The target is a kinesin light chain from leotiomyceta, possibly a single domain of it.

Target sequence: MANLASTYRSQGQWEKAEQLLMQVMETSKIKLGEDHPGTLTIMANLAFTWKSSGQYAAALELLKVSLAKQKQVLGLDHPDVSSHLQTLQQWETEELGTNR

Starting nanobody, numbered sequentially along the chain: QVQLVESGGGLVQAGGTLKLSCAASGSISSLYPMAWYRQAPGKQRELVASITQRGRTNYADSVKGRFTISKDNAENTLYLRMNSLKPEDTAVYYCKAHRLSSGSVSPYWGQGTQVTVSS

A model of the two together, with the target as the first chain:
């Protein structure tokens, strides 16, 4: 499921990637929990998909939520936390420059 | 079953204003963004505007400053106010929302409302 969504995203098939990730995320919330590392990874991937498809505000909101939980669950030194923090900073910089 | 019904389209002169509405009958989730898309003849469907759970908006560059998306959370109704319309805005406008039920999420599209802008 996650590999298929990543493939759709890399091919620019944003609607297919979005639909798959949303379904996987909702299933993961029920089976593993909202704070499970796997669920948080799916949330981040959905945020990336939204960013790429032009839903910038939704992407920012979701990545912020995922990152806040990832910090608590994985710790501040985890590579994914560092990577997503850098990504969030990049997106916020882009928003300020394009929000006219 | 969820149904999304768009209304408010029609024929308008360039420079004019229209307000589109999208009313949901049935249960839709407010946890996912709602959006307006449009499809002009011979073109791919494109995102026009979206609004998040928290009310933050996003617009395609071609409509920024002219269109305003909004929603009524209590009524699950999505709006698009279109000012300074141009012939290039001519398209069928679709609203998109999602339903969350028993851990399953499904996208829903309306049937569309035609907007025609004459020069």
């Amino acid at each position: 499921m996650a590999n298929l969504a990543s493939t759709y995203r890399s091919q620019g098939q944003w609607e297919k990637a979005e639909q798959l990730l949303m379904q996987v995320m909702e299933t993961s919330k029920i089976k593993l929990g909202e704070d499970h590392p796997g669920t948080l990874t799916i949330m981040a991937n959905l945020a990336f998909t939204w960013k790429s498809s032009g839903q910038y505000a939704a992407a920012l909101e979701l990545l912020k939520v995922s990152l806040a939980k990832q910090k608590q669950v994985l710790g501040l030194d985890h590579p994914d936390v560092s990577s997503h923090l850098q990504t969030l900073q990049q997106w916020e910089t882009e928003e300020l420059g394009t929000n006219r | 079953q969820v149904q999304l019904v768009e209304s408010g389209g029609g024929l308008v002169q360039a420079g004019g204003t229209l307000k589109l509405s999208c009313a949901a009958s049935g249960s839709i989730s407010s946890l996912y963004p709602m959006a307006w898309y449009r499809q002009a003849p011979g073109k791919q469907r494109e995102l026009v505007a979206s609004i998040t759970q928290r009310g933050r908006t996003n617009y395609a560059d071609s409509v920024k400053g002219r269109f305003t998306i909004s929603k009524d959370n209590a009524e699950n109704t999505l709006y698009l106010r279109m000012n300074s319309l141009k012939p290039e805005d001519t398209a069928v406008y679709y609203c998109k929302a999602h339903r969350l039920s028993s851990g399953s999420v499904s996208p829903y599209w309306g049937q569309g409302t035609q907007v025609t802008v004459s020069s």

All structures and binding outcomes described here came from a predictive model, and none was measured.

The first mutant combined Y32L and P33S in CDR1 and was disfavored by the calculation. In the starting design, which served as the baseline, Y32 lay against the target's M22, M25, E26 and W50 and hydrogen-bonded to E26, while P33 met the target's W50 and A58. The mutant could not be placed reliably. Removing an aromatic ring and a proline together may have left too little surface against this largely nonpolar patch.

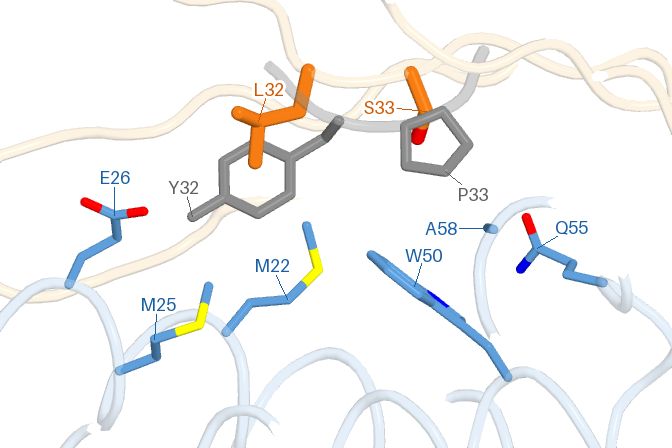
Y32L and P33S laid onto the earlier pose near target M22, E26 and W50, with old side chains gray, new ones orange and target residues blue. Only one of the repeated predictions is pictured each time, with dashes for its possible hydrogen bonds; the text counts only contacts that most of the models share.

T52K and R54Y in CDR2, with G103H in CDR3, produced a large predicted loss. T52 had rested on the target's A57 and A58 and hydrogen-bonded to its E61, which R54 also touched. The backbone of G103 had bonded to target Q23. A long lysine might fit poorly where threonine sat close against a helix, but the model settled on no pose and the mutations could not be judged separately.

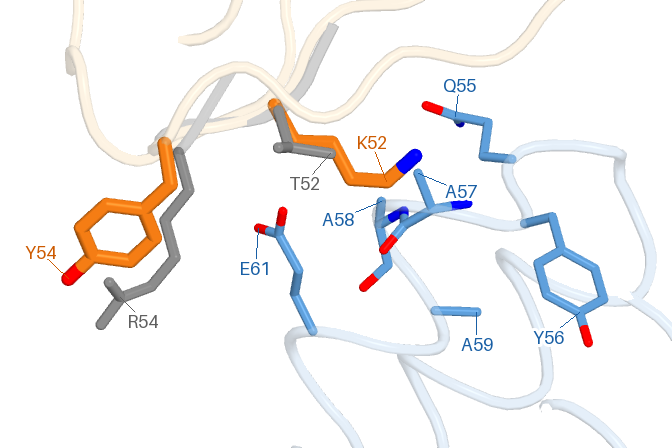
T52K and R54Y laid onto the earlier pose beside target A57, A58 and E61.

With N58D in CDR2 and S104T in CDR3, the nanobody became more likely to bind, by the model. N58 had hydrogen-bonded to the backbone of target G54 and leaned on Y56. D58 instead bonded to the backbone of target Y56 and A57 and made contact along Q55 to A57. A carboxylate suits such a site because backbone NH groups are exposed where a helix begins. Position 104 only grazed target Q23 before and after, making the aspartate the likelier contributor, though it was not tested alone. Elsewhere, the binder's V105 gained a backbone bond to target Q19, and its P33 left target A58. This mutant became the baseline.

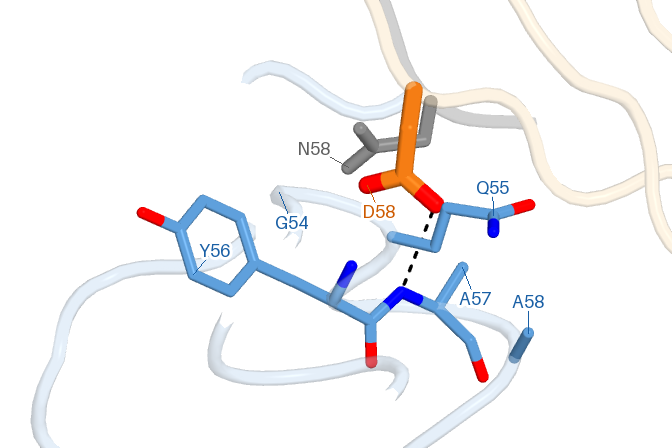
N58D beside target G54 through A58.

Pairing P33A with the reversion T104S scored far below that baseline. P33 had touched the target's W50, whereas T104 had only brushed its Q23. No dependable pose emerged. Losing the proline's contact or rigidity may have mattered in this setting, but the old contacts did little to explain so large a change.

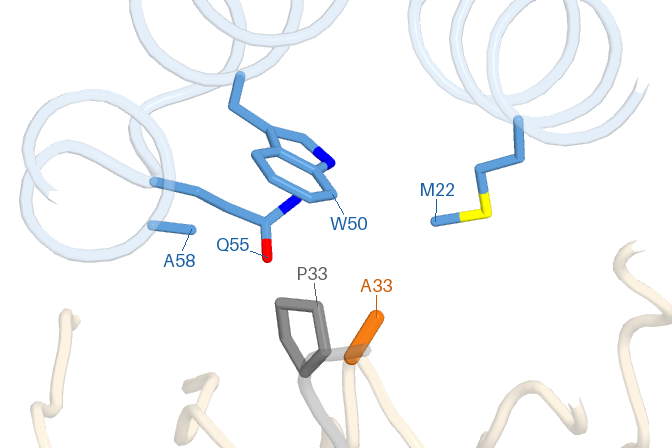
P33A laid onto the earlier pose near target W50 and A58.

The next mutant carried Y32F, P33A and H98Y, and the calculation favored it. The nanobody shifted on the target. F32, lacking a hydroxyl to bond with target E26, kept contact with W50 and now lay against A58, E61 and L62, while A33 only skimmed target A58. In CDR3, H98 had touched just the target's M22. Y98 covered E18, M22 and W50 and hydrogen-bonded to E18 and Q55, a good use of tyrosine's nonpolar ring and polar tip.

In the new pose the binder's Y37 bonded to target Q55, its L100 moved from target E26 to V65, and its S102 backbone bonded to target K29. The G103 bond to target Q23 and the D58 packing against target A57 were lost. Since P33A had also appeared in the preceding mutant, its effect seemed to depend on its companions. All three mutations were carried forward.

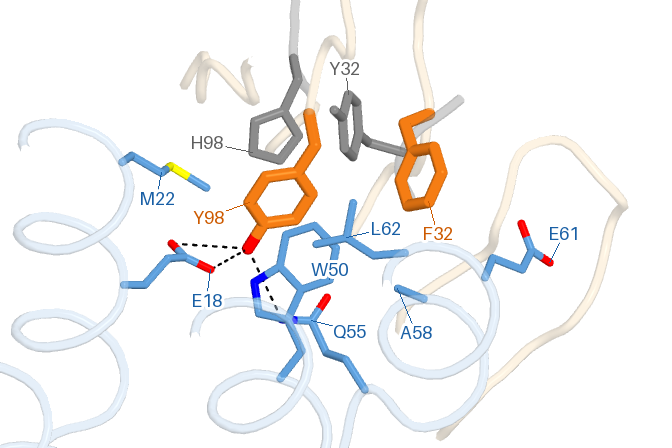
Y32F and H98Y among target E18, M22, W50, Q55 and L62, with the old binder laid onto the new pose.

F32I together with G103A was predicted to destabilize the complex. Isoleucine barely reached the target's W50, E61 and L62, against which the phenyl ring had sat firmly, and lost A58. A103 made contact with target E34, which glycine had only approached. The thinner packing at position 32 was the more apparent cost.

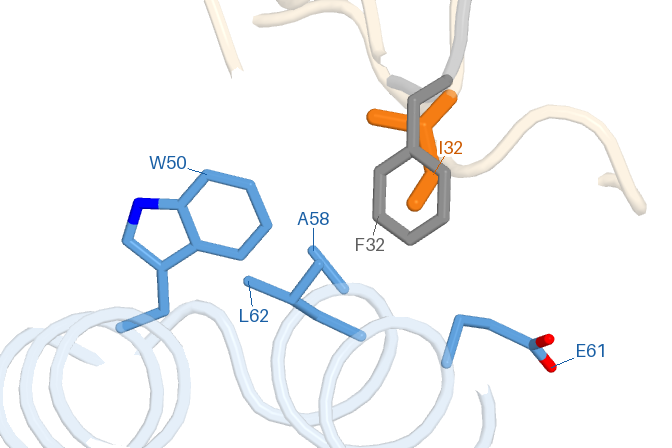
F32I facing target W50, A58, E61 and L62.

A large predicted loss followed S50Y in CDR2 and S102T in CDR3. S50 had fitted against the target's Q55, and S102 had bonded through its backbone to target K29. The mutant had no trustworthy placement. Tyrosine may have been too bulky beside Q55, although a branched threonine could also have disturbed CDR3.

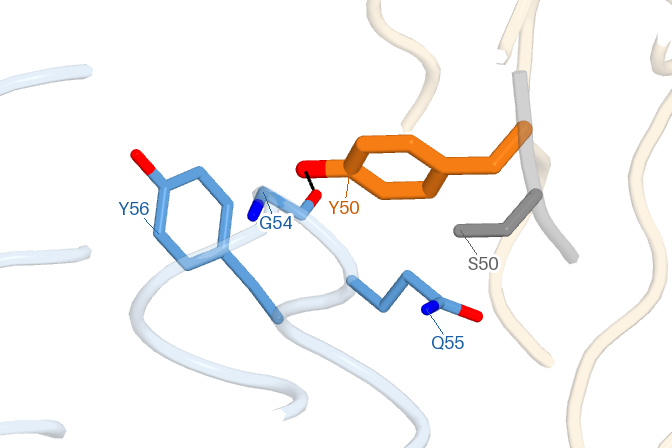
S50Y next to target G54, Q55 and Y56.

A33V with T104K scored about level with the baseline. Valine made fuller contact with the target's A58. K104 formed a salt bridge with target E26 but gave up the threonine's contacts with M25 and K29, and the binder's S102 reached target E34. The gains and losses may have cancelled, and neither mutation was kept.

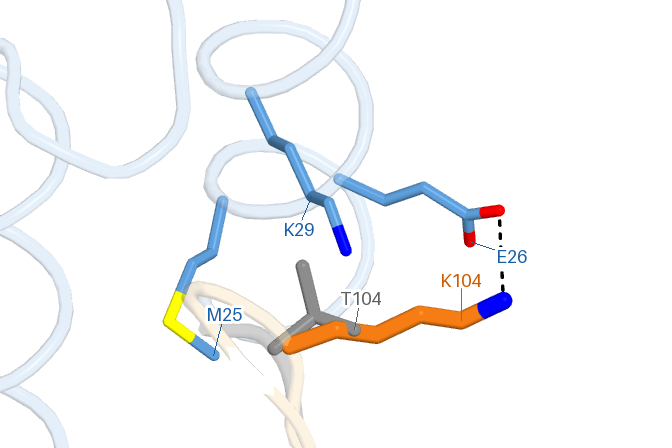
T104K near target M25, E26 and K29.

The combination of D58S, K96R and Y98P was strongly disfavored by the calculation. It altered the aspartate that held the backbone of target Y56 and A57, the lysine that paired with target E18, and the tyrosine that bridged target E18 and Q55. The model found no convincing pose. Proline could replace neither the tyrosine's broad face nor its hydroxyl, and it may also have bent CDR3.

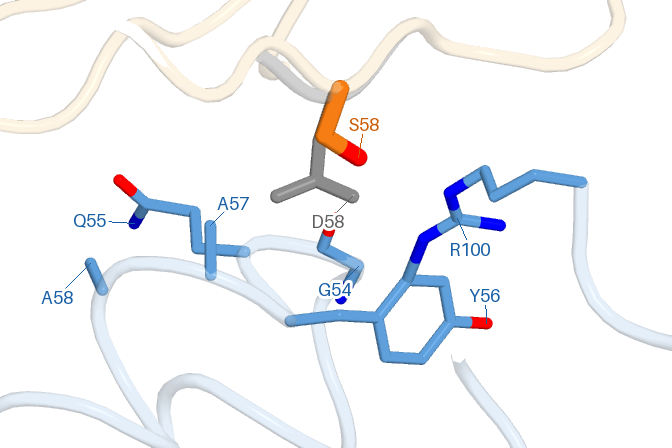
D58S laid onto the earlier pose near target Y56, A57 and R100.

When D58S was paired with F32W, the mutant was much less likely to bind, by the model. W32 touched the same target residues as F32, namely W50, A58, E61 and L62. S58 kept the bonds to the backbone of target Y56 and A57 but no longer packed against Y56. These small differences did not account for the size of the loss. The missing negative charge or the larger ring could have contributed.

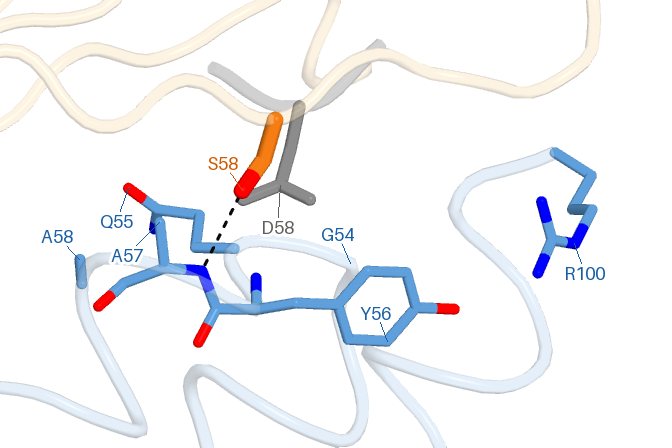
D58S beside target Q55, Y56, A57 and R100.

F32K, D58T and V105W were predicted to destabilize the complex severely, and no reliable pose was obtained. V105 had nestled among the target's M22, M25, L46, W50 and L62, where tryptophan might not have had room. Lysine put a charge where F32 had covered a mostly nonpolar surface, and threonine removed the carboxylate facing the target backbone.

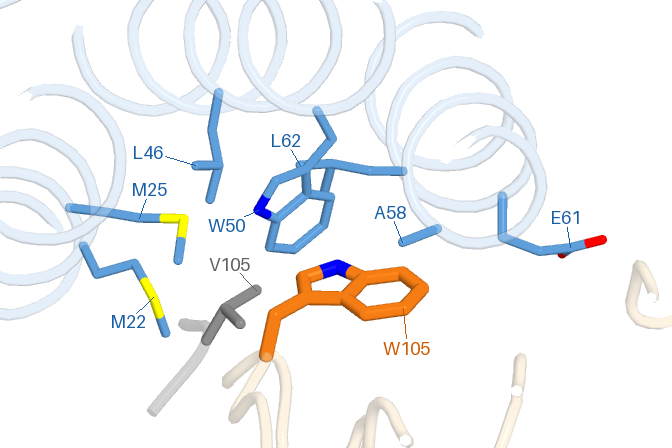
V105W among target M22, M25, L46, W50 and L62.

A mutant bearing F32V, R56D and V105M also fell far below the baseline in the prediction, with its position on the target uncertain. In CDR2, R56 had formed a salt bridge with the target's E95, so aspartate would be expected to turn attraction into repulsion. Valine offered less reach toward target W50 than F32 had, and methionine brought a longer chain to the nonpolar site that V105 had occupied.

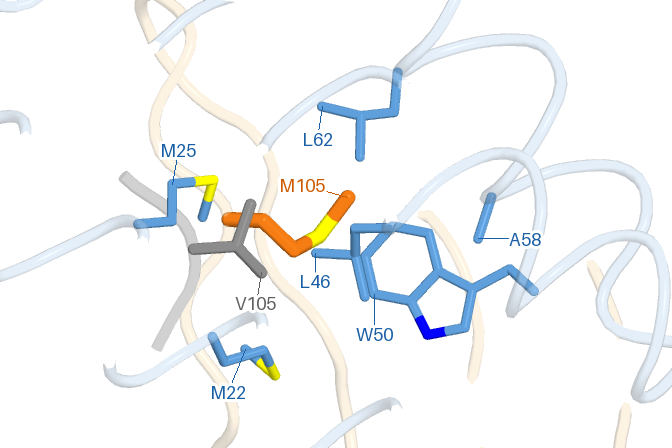
V105M near target M22, M25, L46 and W50.

S50G and L100A together gave a large predicted loss. Both shortened a side chain, and neither new residue stayed in contact with the target, whereas S50 had met its Q55 and L100 its V65. The binder's T104 also lost packing against target E26, and its V105 against target M25, suggesting that CDR3 had loosened.

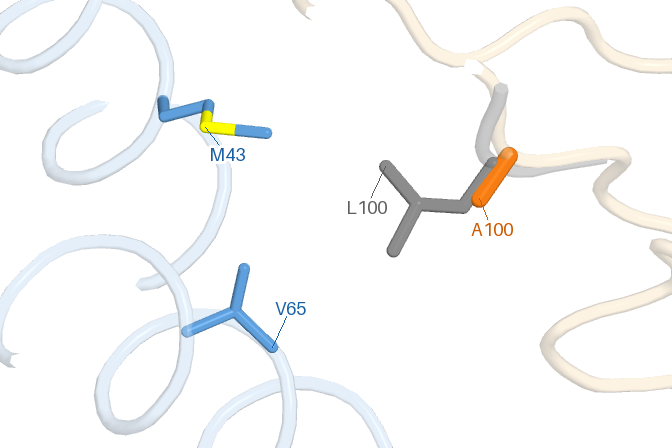
L100A near target M43 and V65.

R54G in CDR2 and P107A in CDR3 yielded a predicted gain. Glycine gave up the arginine's contact with target E61, while alanine kept the proline's contact with target M22. New contacts appeared elsewhere: the binder's Q44 bonded to the backbone of target G12, its W109 met target E15, and its S102 met target E34, although its T104 packed less against target E26. Greater loop freedom may have let the nanobody settle more closely. This pair entered the baseline.

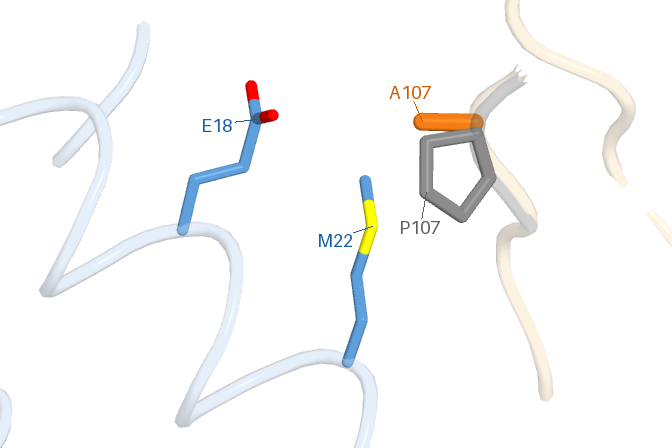
P107A beside target E18 and M22.

The calculation heavily disfavored D58T with G103R. T58 bonded to the backbone of target A57 but no longer to that of Y56. R103, replacing a glycine that had hardly touched the target, reached its E34 and formed a salt bridge with D35, but also came close to the positive K69. The binder's T52 gained contact with target E61, while its Q44, S102 and T104 lost their links to target G12, E34 and E26, respectively. The new salt bridge apparently did not offset these costs.

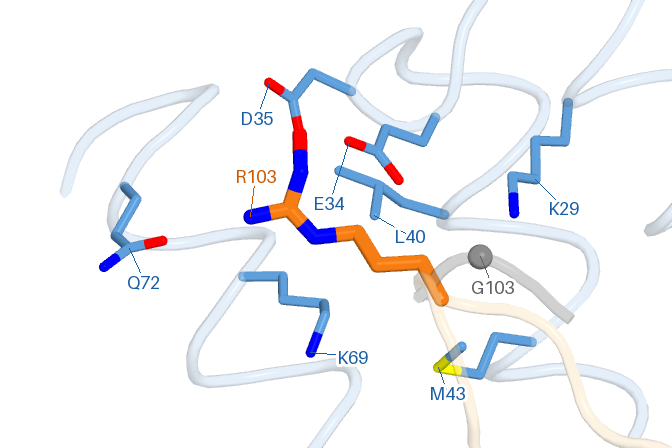
G103R near target E34, D35 and K69.

D58S, V105F and A107L left the nanobody less likely to bind, by the model. S58 retained the bonds to the target backbone but lost packing against Y56. F105 kept the valine's contacts and added target L62, and L107 still touched target M22. The binder's T104 gained interactions with target E26 and K29, but its Y98 lost packing against target E18 and M22, and its L100 left target V65. The larger side chains may have displaced their CDR3 neighbors.

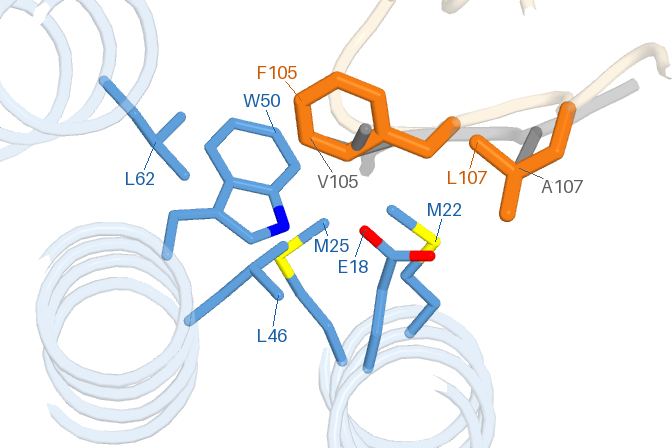
V105F and A107L near target E18, M22, W50 and L62.

The best design was therefore the baseline carrying Y32F, P33A, R54G, N58D, H98Y, S104T and P107A. It scored far above the start and had a confidently predicted interface, although its K64 remained near the like-charged R100 of the target.

Final sequence: QVQLVESGGGLVQAGGTLKLSCAASGSISSLFAMAWYRQAPGKQRELVASITQGGRTDYADSVKGRFTISKDNAENTLYLRMNSLKPEDTAVYYCKAYRLSSGTVSAYWGQGTQVTVSS

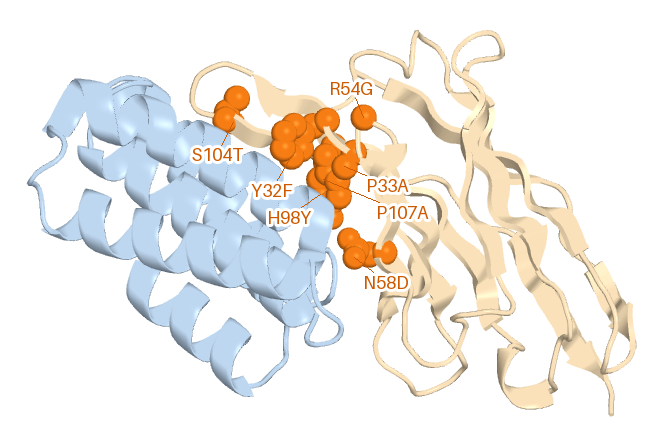
The final complex, with the target pale blue, the binder pale orange and side chains that differ from the start as orange spheres.

The predictions favor a binder that covers the nonpolar surface around this target's M22, W50 and L62 with closely fitted side chains: phenylalanine at 32, tyrosine at 98 and a compact valine at 105, with leucine at 100 reaching target V65. Around that center they favor aspartate at 58 against the backbone of target Y56 and A57, and hydrogen bonds from the binder's Y37 and Y98 to target Q55. The binder's R45, K96 and R56 supply positive partners for target E15, E18 and E95, respectively. Small residues suited binder positions 50, 54, 103 and 107, though glycine at 50 lost its contact.

Because mutations always came in groups, the cautions apply to combinations. The model disfavored mutants that replaced F32 or D58, enlarged V105, shortened L100, reversed the charge at 56, or added bulk at 50 or 103. An extra contact or salt bridge brought no predicted benefit when it came at the expense of the existing fit.